Target, a GST N-terminal domain-containing protein: MAIEYVTGKNKGRVVLYALSTCGWCNKTKELLREMGIEFSYIYVDLLDGQGREDVISAMEKWNPRGSFPTLVINDKHCIVGFHEDEIREALGK

Starting binder, a nanobody (VHH): QVQLVESGGGLVQAGGSLRLSCAASGFTFSDDSMAWYRQAPGKQRELVAAIILDILRIYADFVKGRFTISRGNAKNTVYLQMNSLSVEDTAVYYCATLTPRDGRWEVSYWGQGTQVTVSS

Modelled complex:
């Protein structure tokens, strides 16, 4: 399925918008796994049609450039790009 | 407890349209994922459409663009707009909440169901 779920510590709703071939997206995903965070991730490049449109529309509300990775936390905070220190501060421990 | 109440079912001519509604009350896990399932007589309950994390809409192959799942403004309501109905769409339609598990989304709560009958 294009949306994958990872079990972990519940720090609220954590959604990672990614491309399957993106190195920085993979680094972000692995950081979240290392921190043991519950999150969902979406490989936008593996979607087509209406599904891709849905996801791009949702992501663009947070990151109008539509660049990857885009990490949205609790429908309030958006971190664009791989920024380890910001991610750790937002989801700490 | 979560309670789901469906409405909008009924009798409709083939080629016609119906809009189903589902109102959720009680607690909700992470506020987000809901689905419509259906069950025809003598058949297994099957997924019709889902909206996951209020982001991605998913449709069964048999929908073929005829149905649209959507959320109401108040996030506790989900709709199923059904167009171009045929006799094969006759079933009880159930609203459901979805909860995440490793690798899959599973139903956590079911509604009571609403009957849709399509006459030829």
């Amino acid at each position: 399925m294009a949306i994958e779920y990872v079990t972990g510590k519940n720090k609220g709703r954590v959604v990672l918008y990614a491309l399957s071939t993106c190195g920085w997206c993979n680094k972000t995903k692995e950081l979240l796994r290392e921190m043991g965070i519950e999150f969902s991730y979406i490989y936008v490049d593996l979607l087509d049609g209406q599904g891709r449109e849905d996801v791009i529309s949702a992501m663009e509300k947070w990151n109008p450039r539509g660049s990857f990775p885009t990490l949205v936390i609790n429908d309030k905070h958006c971190i664009v790009g791989f920024h380890e220190d910001e991610i750790r501060e937002a989801l700490g421990k | 407890q979560v309670q789901l109440v469906e409405s909008g079912g009924g009798l409709v001519q083939a080629g016609g349209s119906l809009r189903l509604s589902c109102a959720a009350s009680g607690f909700t896990f992470s506020d987000d994922s809901m689905a419509w399932y259906r069950q025809a007589p003598g058949k297994q309950r099957e997924l019709v459409a889902a909206i996951i994390l209020d982001i991605l809409r998913i449709y069964a192959d048999f929908v073929k663009g005829r149905f649209t799942i959507s959320r109401g403004n108040a996030k506790n309501t989900v709709y199923l707009q059904m167009n171009s109905l045929s006799v094969e769409d006759t079933a009880v339609y159930y609203c459901a909440t979805l909860t995440p598990r490793d690798g899959r989304w599973e139903v956590s709560y079911w509604g009571q169901g609403t009957q849709v009958t399509v006459s030829s």

The site spans strand residues of the target, including I3, Y5, S40 and I42, a helical face bearing Q50, G51, D54 and V55, and loop residues such as R13 and E38. At the start, the binder's CDR2 lays I52, L53, I55 and L56 against a largely nonpolar patch, and its R57 forms a salt bridge with target D54. CDR1 reaches target R13, and CDR3 rests on target M1 and Y5. Numbering is sequential along each chain and follows no antibody scheme. All structures and binding effects described here are computed, not measured. Each design makes changes to the best binder so far, called the template.

The first design carries F29→Y, D31→Y and L56→V. Binder L56 lies against target I3, G51 and V55, while D31 grazes target R13 and F29 has no stable contact. Were the binder to take on these changes, the predicted result would be improved binding, so this becomes the template. Binder V56 meets target I3, L47 and V55, and L53 gains target S40 and I42, although I55 and R57 each give up a contact. Neither tyrosine engages steadily. The smaller valine may let CDR2 settle better, but its effect is not isolated.

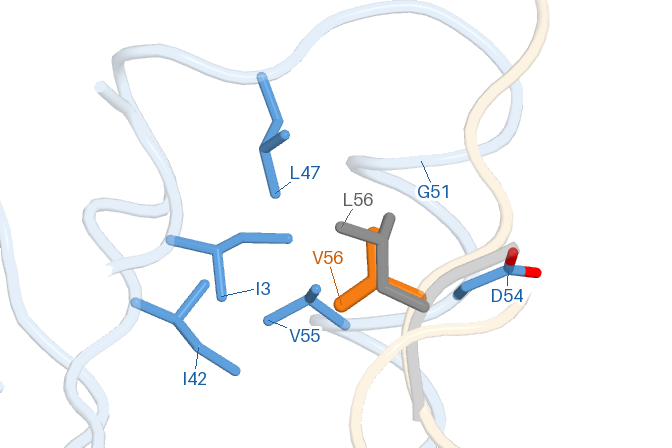
L56→V near target I3, L47, G51 and V55, with the old side chain gray, the new one orange and target residues blue. The close-ups each come from a single predicted structure, whose polar contacts are dashed; the discussion ignores those that don't recur across predictions.

The next design combines S30→R, T99→S and W105→F. Of these binder residues, only W105 has a steady partner, target Y5. The binder bearing them is expected to engage less tightly than the template. R30 forms a salt bridge with target E38, but F105 only brushes target I3, and binder I55 leaves target I42. The lost packing may outweigh the new charge pair.

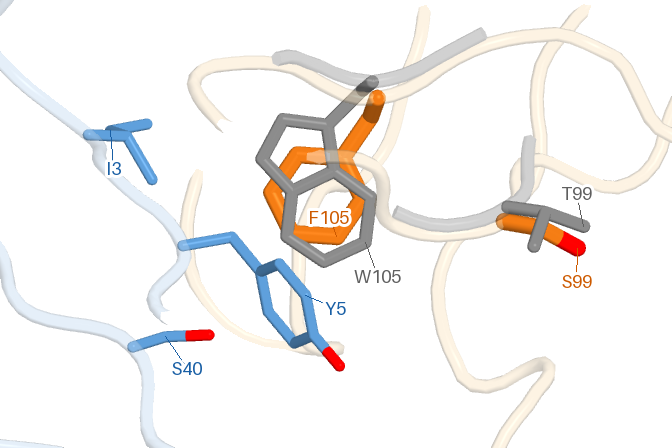
W105→F and T99→S beside target I3, Y5 and S40.

I55→V, R57→K and P100→R come next. Binder I55 contacts target I42 and V55, R57 holds target Q50 and D54, and P100 rests on target Y5. The variant is dropped, with far worse predicted binding. It cannot be placed reliably, so any cause is conjecture, though the changes reduce nonpolar bulk, alter a salt bridge partner and remove a rigid proline.

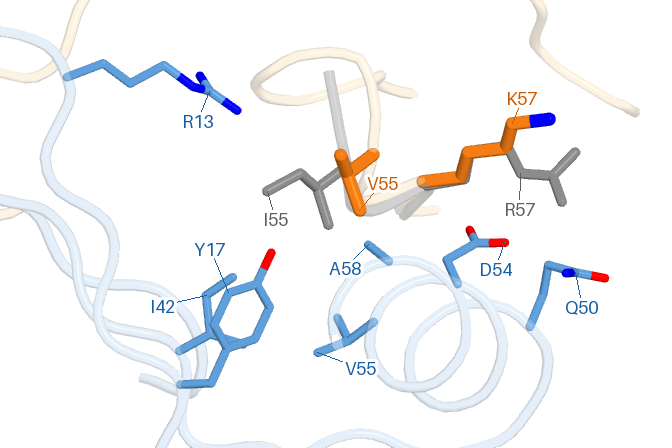
I55→V and R57→K laid onto the template's pose, with target I42, Q50, D54 and V55.

Another design makes L53→R, I55→V and V56→W, at residues that together cover target I3, S40, I42, L47 and V55. This variant shows greatly reduced computed binding, and no dependable arrangement emerges. A charge and a bulky indole plausibly fit poorly in this aliphatic cluster.

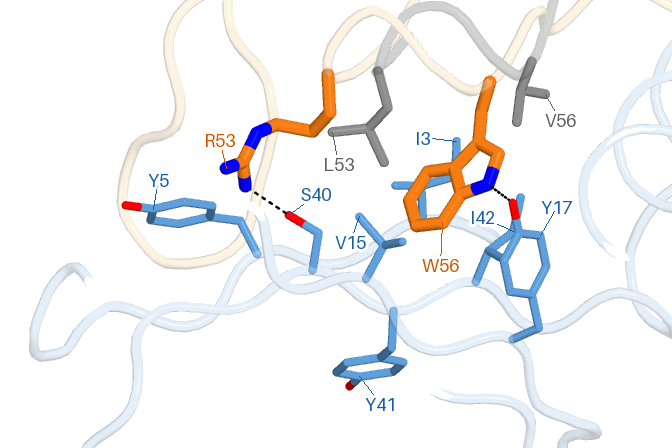
V56→W and L53→R with target I3, Y5, S40 and I42.

V56→L is then joined by D102→K and G103→R. Binder V56 touches target I3, L47 and V55, D102 skims target Y5 and T7, and G103 shares a backbone hydrogen bond with target Y5. Were the binder to adopt them, a large loss of binding would be expected. The complex is uncertain. Leucine is accommodated in the starting binder, so suspicion falls on the long, positive side chains added to CDR3.

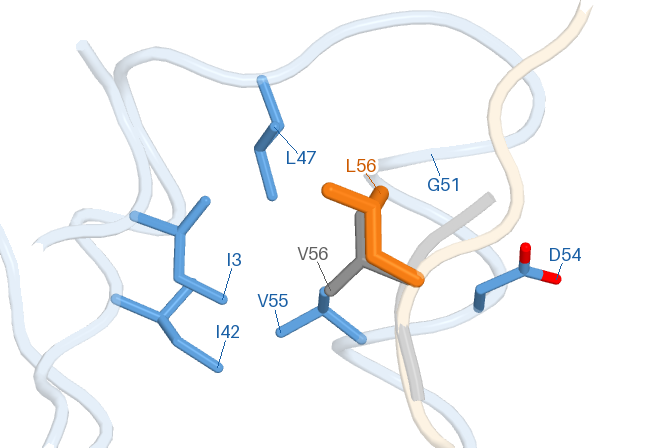
V56→L amid target I3, L47, G51 and V55.

The following design carries D32→N, I58→N and W105→F. Binder D32 pairs with the charge of target R13, I58 grazes target I3, and W105 lies on target Y5. This binder is predicted to hold the target less tightly than the template does. Neutral N32 loses the salt bridge, F105 moves onto target I3, and CDR2 sheds packing against target I42, D54 and V55. The cost is probably spread across these losses.

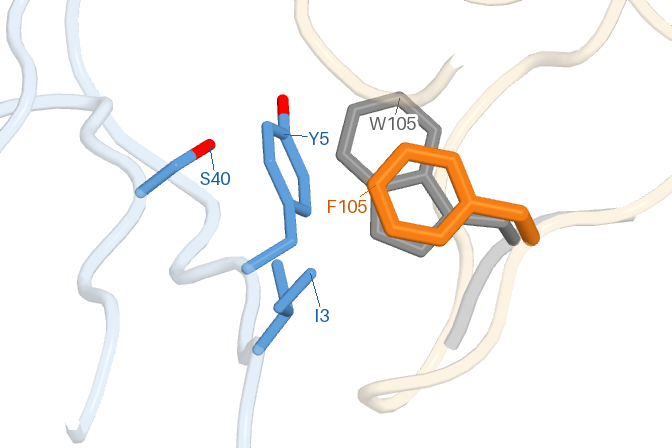
W105→F near target I3, Y5 and S40.

P100→Q, D102→K and G103→L all alter the CDR3 stretch beside target Y5, which P100 leans on and G103 binds through the backbone. The variant is discarded, as modelled binding is far worse. No trustworthy contacts are available, but replacing both proline and glycine could change the shape the loop prefers.

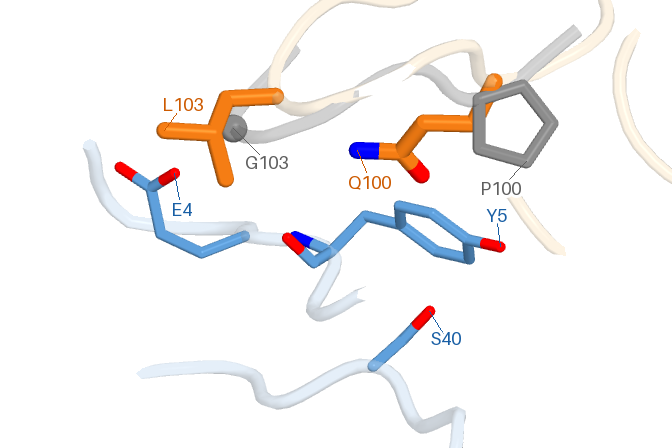
P100→Q and G103→L beside target E4, Y5 and S40.

Next are L53→M, R57→Y and P100→F. Binder L53 sits on target S40 and I42, R57 on target Q50 and D54, and P100 on target Y5. The variant shows sharply reduced binding in the prediction, with no settled position on the target. Tyrosine cannot reproduce the arginine's salt bridge, which may be part of the reason.

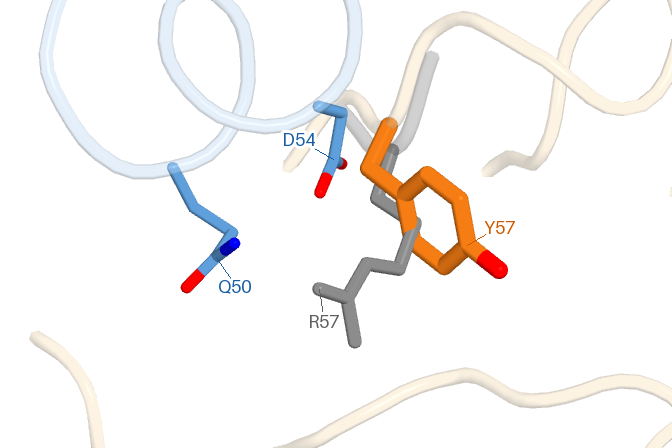
R57→Y laid onto the template's pose, with target Q50 and D54.

A further design has I55→R, V56→L and R101→H. Binder I55 and V56 share the patch around target V55, while R101 only skims target Y5. Were these changes adopted, the computed result would be a large loss of binding. The geometry is unresolved, but the cost of burying arginine among nonpolar residues is a likely contributor.

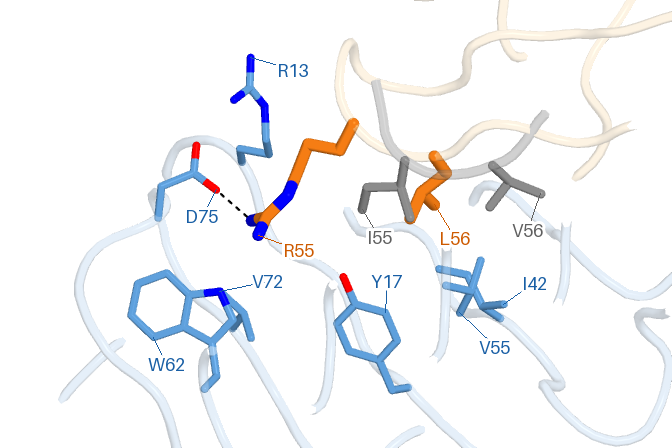
I55→R and V56→L with target R13, Y17, I42 and V55.

V56→L also appears with T99→S and W105→F. Binder V56 meets target I3, L47 and V55, W105 meets target Y5, and T99 has no regular partner. The binder bearing this set is modelled to engage less tightly than the template. L56 adds target G51, but F105 trades target Y5 for I3, and binder R57 loses its packing against target D54. The extra reach of leucine seems not to offset those losses.

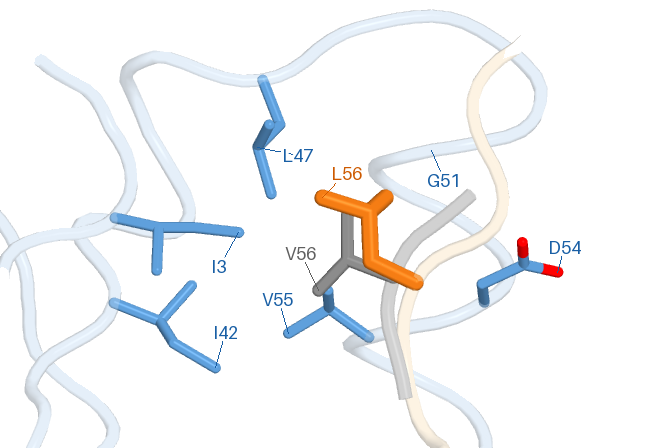
V56→L against target I3, L47, G51 and V55.

The next design groups S30→R, D32→N and W105→F. Binder S30 has no stable contact, D32 forms the salt bridge with target R13, and W105 covers target Y5. The variant is a keeper, predicted to bind better, and becomes the template. The pose shifts, and R30 lies along target N10, G12 and R13, with a hydrogen bond to N10, a backbone hydrogen bond to R13 and a salt bridge to E38. Binder Y31 gains target Y5 and hydrogen bonds to the backbone of target G12 and V14, while N32 and F105 make little or no contact. Each change has already appeared in a weaker design, so context matters. Releasing target R13 from binder D32 may let R30 and Y31 settle against that loop.

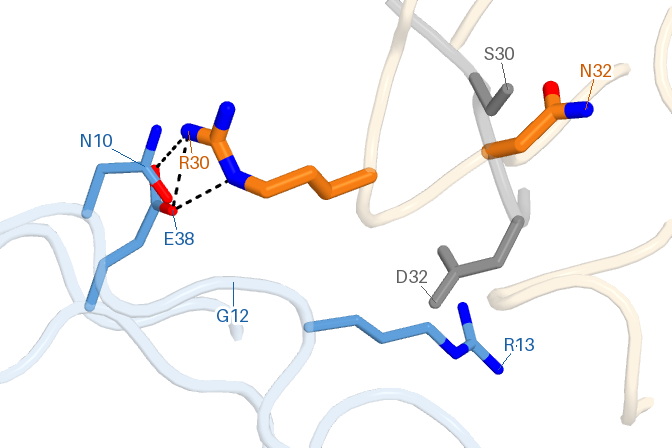
S30→R and D32→N, the old binder laid onto the new pose, with target N10, G12, R13 and E38.

Y31→H, I55→A and T99→Y are made on this template. Binder Y31 contacts target Y5, R13, E38, F39 and S40, I55 touches target V55, and T99 now meets target Y5. The variant shows much weaker predicted binding and cannot be positioned with confidence. Smaller side chains at binder positions 31 and 55 may leave both patches poorly filled.

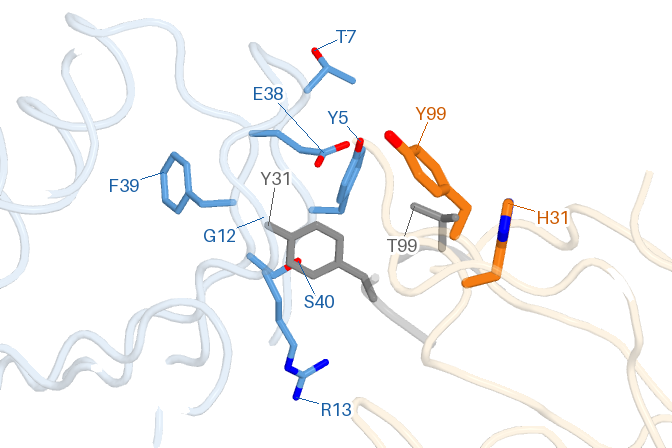
Y31→H and T99→Y laid onto the template's pose, with target Y5, R13, E38 and S40.

Another design changes the binder by D54→G, V56→F and V107→P. Only V56 has steady partners, target I3 and G51. Were the binder to take these on, a loss of binding would be predicted. F56 extends to target D54 and V55, and P100 regains packing on target Y5. However, binder I52 and T99 lose their packing, and Y31 loses its hydrogen bond to target G12. The larger ring or altered backbone flexibility may disturb the wider fit.

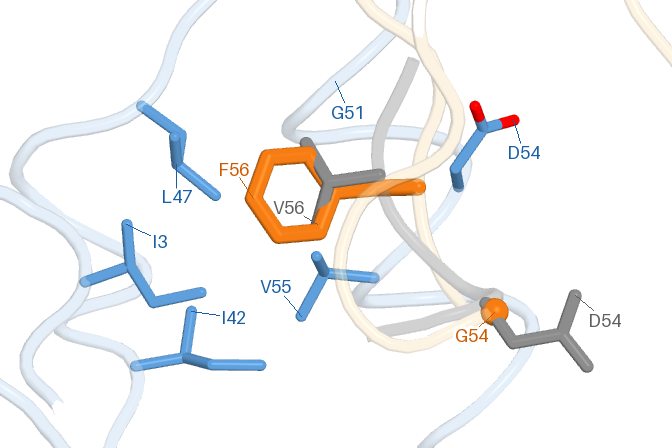
Binder V56→F and D54→G near target I3, G51, D54 and V55.

Y31→G, L53→Y and I55→L follow. Binder Y31 bonds to the backbone of target G12, V14 and E38, L53 covers target I3, S40 and I42, and I55 meets target V55. The resulting binder is expected to engage far less tightly than the template. Its placement is unclear, though glycine can supply neither the ring nor the hydroxyl of tyrosine, a plausible cost.

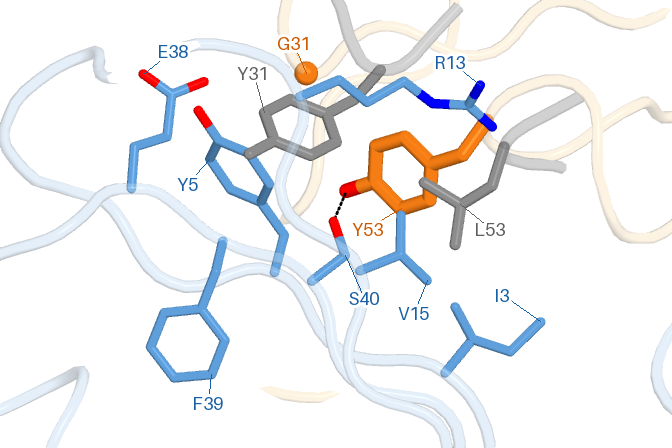
L53→Y and Y31→G with target I3, Y5, R13, E38 and S40.

The next set is Y31→F, I55→H and R104→N. Binder Y31 hydrogen-bonds to the target backbone, I55 rests on target V55, and R104 brushes target M1. This variant is dropped for far worse computed binding. With no reliable complex to inspect, the missing hydroxyl and a polar ring at a nonpolar position are both possible causes.

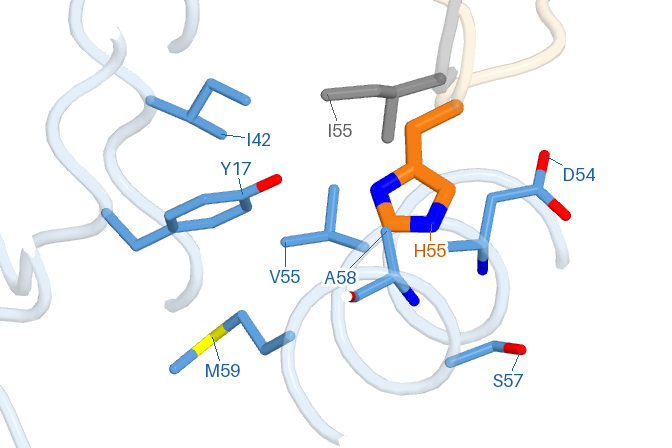
I55→H laid onto the template's pose, with target Y17, I42, V55 and A58.

R30→H, I52→F and T99→Y are then combined. Binder R30 spans target N10, G12, R13 and E38, I52 touches target I3, and T99 touches target Y5. The variant shows greatly reduced binding in the model. H30 retains only target N10, F52 stays on target I3, and Y99 has no lasting contact. Histidine, shorter and mostly neutral, probably cannot replace arginine's reach and charge, although CDR3 contacts also rearrange.

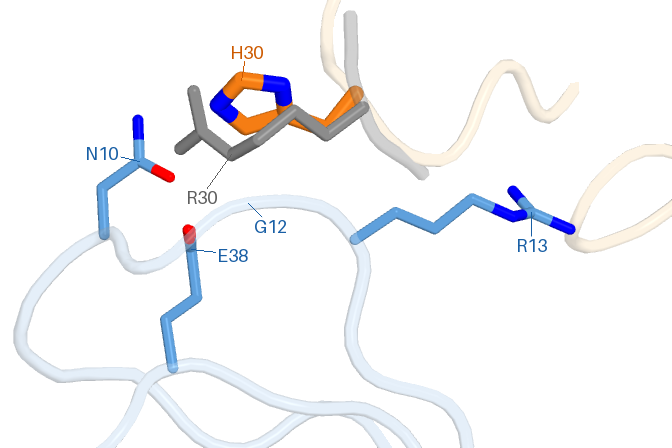
R30→H beside target N10, G12, R13 and E38.

Another design carries L53→Q, P100→V and D102→L. Binder L53 lies on target I3, S40 and I42, and P100 touches target I3 and pairs with the backbone of target Y5. Binder D102 makes a backbone hydrogen bond to target E4, close to its like charge. Were these changes made, the expected result would be a large loss of binding. Q53 exchanges its packing for a hydrogen bond to target S40, V100 and L102 largely disengage, and CDR1 loses hydrogen bonds. Any relief of charge repulsion appears too small to compensate.

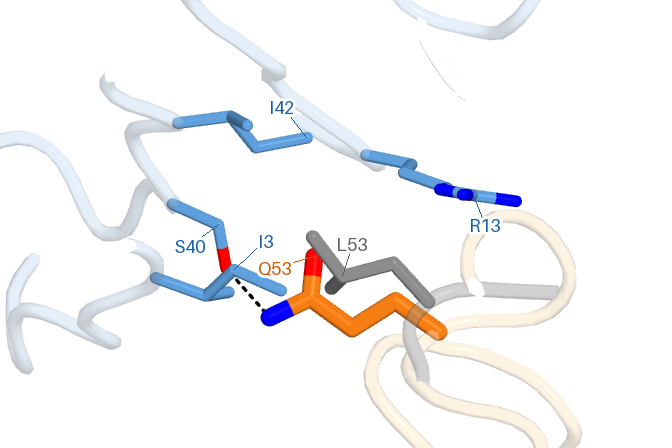
L53→Q among target I3, R13, S40 and I42.

Y31→R, N32→D and I55→T are applied together. Binder Y31 nestles among target Y5, R13 and E38, N32 has no steady partner, and I55 contacts target V55. The binder bearing them is predicted to engage far less tightly than the template. No credible pose results, but losing the aromatic ring and making binder position 55 more polar could each contribute.

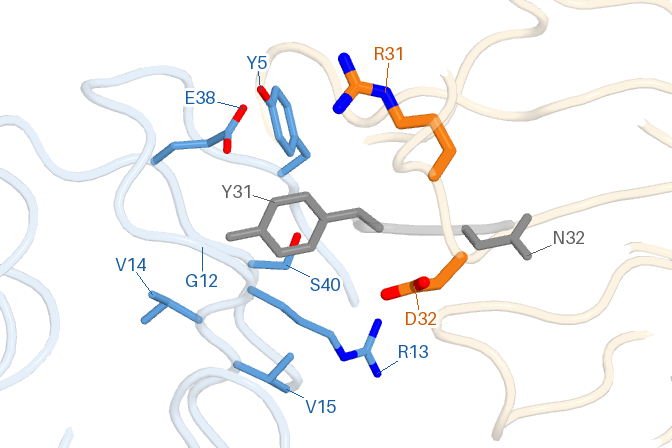
Y31→R and N32→D laid onto the template's pose, with target Y5, G12, R13 and E38.

The best design overall carries F29→Y, S30→R, D31→Y, D32→N, L56→V and W105→F. It is predicted to bind far better than the starting binder, and its interface is modelled with moderate confidence.

Its sequence is: QVQLVESGGGLVQAGGSLRLSCAASGFTYRYNSMAWYRQAPGKQRELVAAIILDIVRIYADFVKGRFTISRGNAKNTVYLQMNSLSVEDTAVYYCATLTPRDGRFEVSYWGQGTQVTVSS

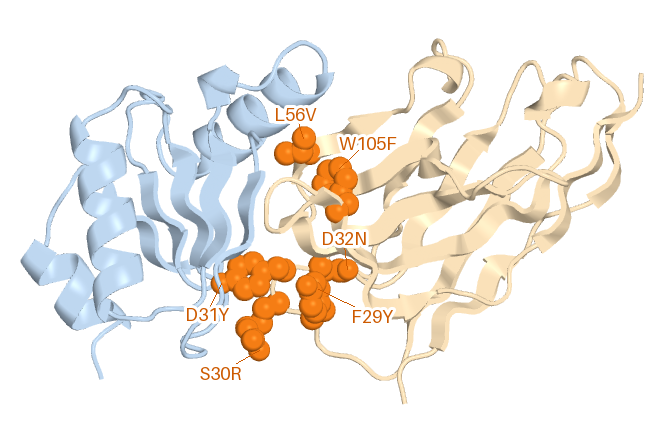
The whole final complex, with the target pale blue, the binder pale orange and side chains that differ from the start as orange spheres.

Against this target, the predictions favor a binder that uses all three CDRs, though grouped changes make each positional preference an inference. In CDR1, they favor a long, positive R30 reaching target N10, R13 and E38, together with neutral N32. Beside it, binder Y31 offers an aromatic ring for packing and hydrogen bonds to the target backbone. In CDR2, they favor aliphatic I52, L53, I55 and V56 over target I3, I42 and V55, with binder R57 paired to target D54. In CDR3, they favor keeping T99 through D102 along the target strand from I3 to Y5, including rigid P100 and its backbone hydrogen bond.

The predictions disfavor charged, polar or aromatic replacements within the CDR2 aliphatic cluster. Every design replacing binder Y31, L53, I55, R57, P100, D102 or G103 has far weaker computed binding, although Y31 is never replaced without I55, nor G103 without D102. They also disfavor gaining a local contact at the expense of packing and hydrogen bonds elsewhere in the interface.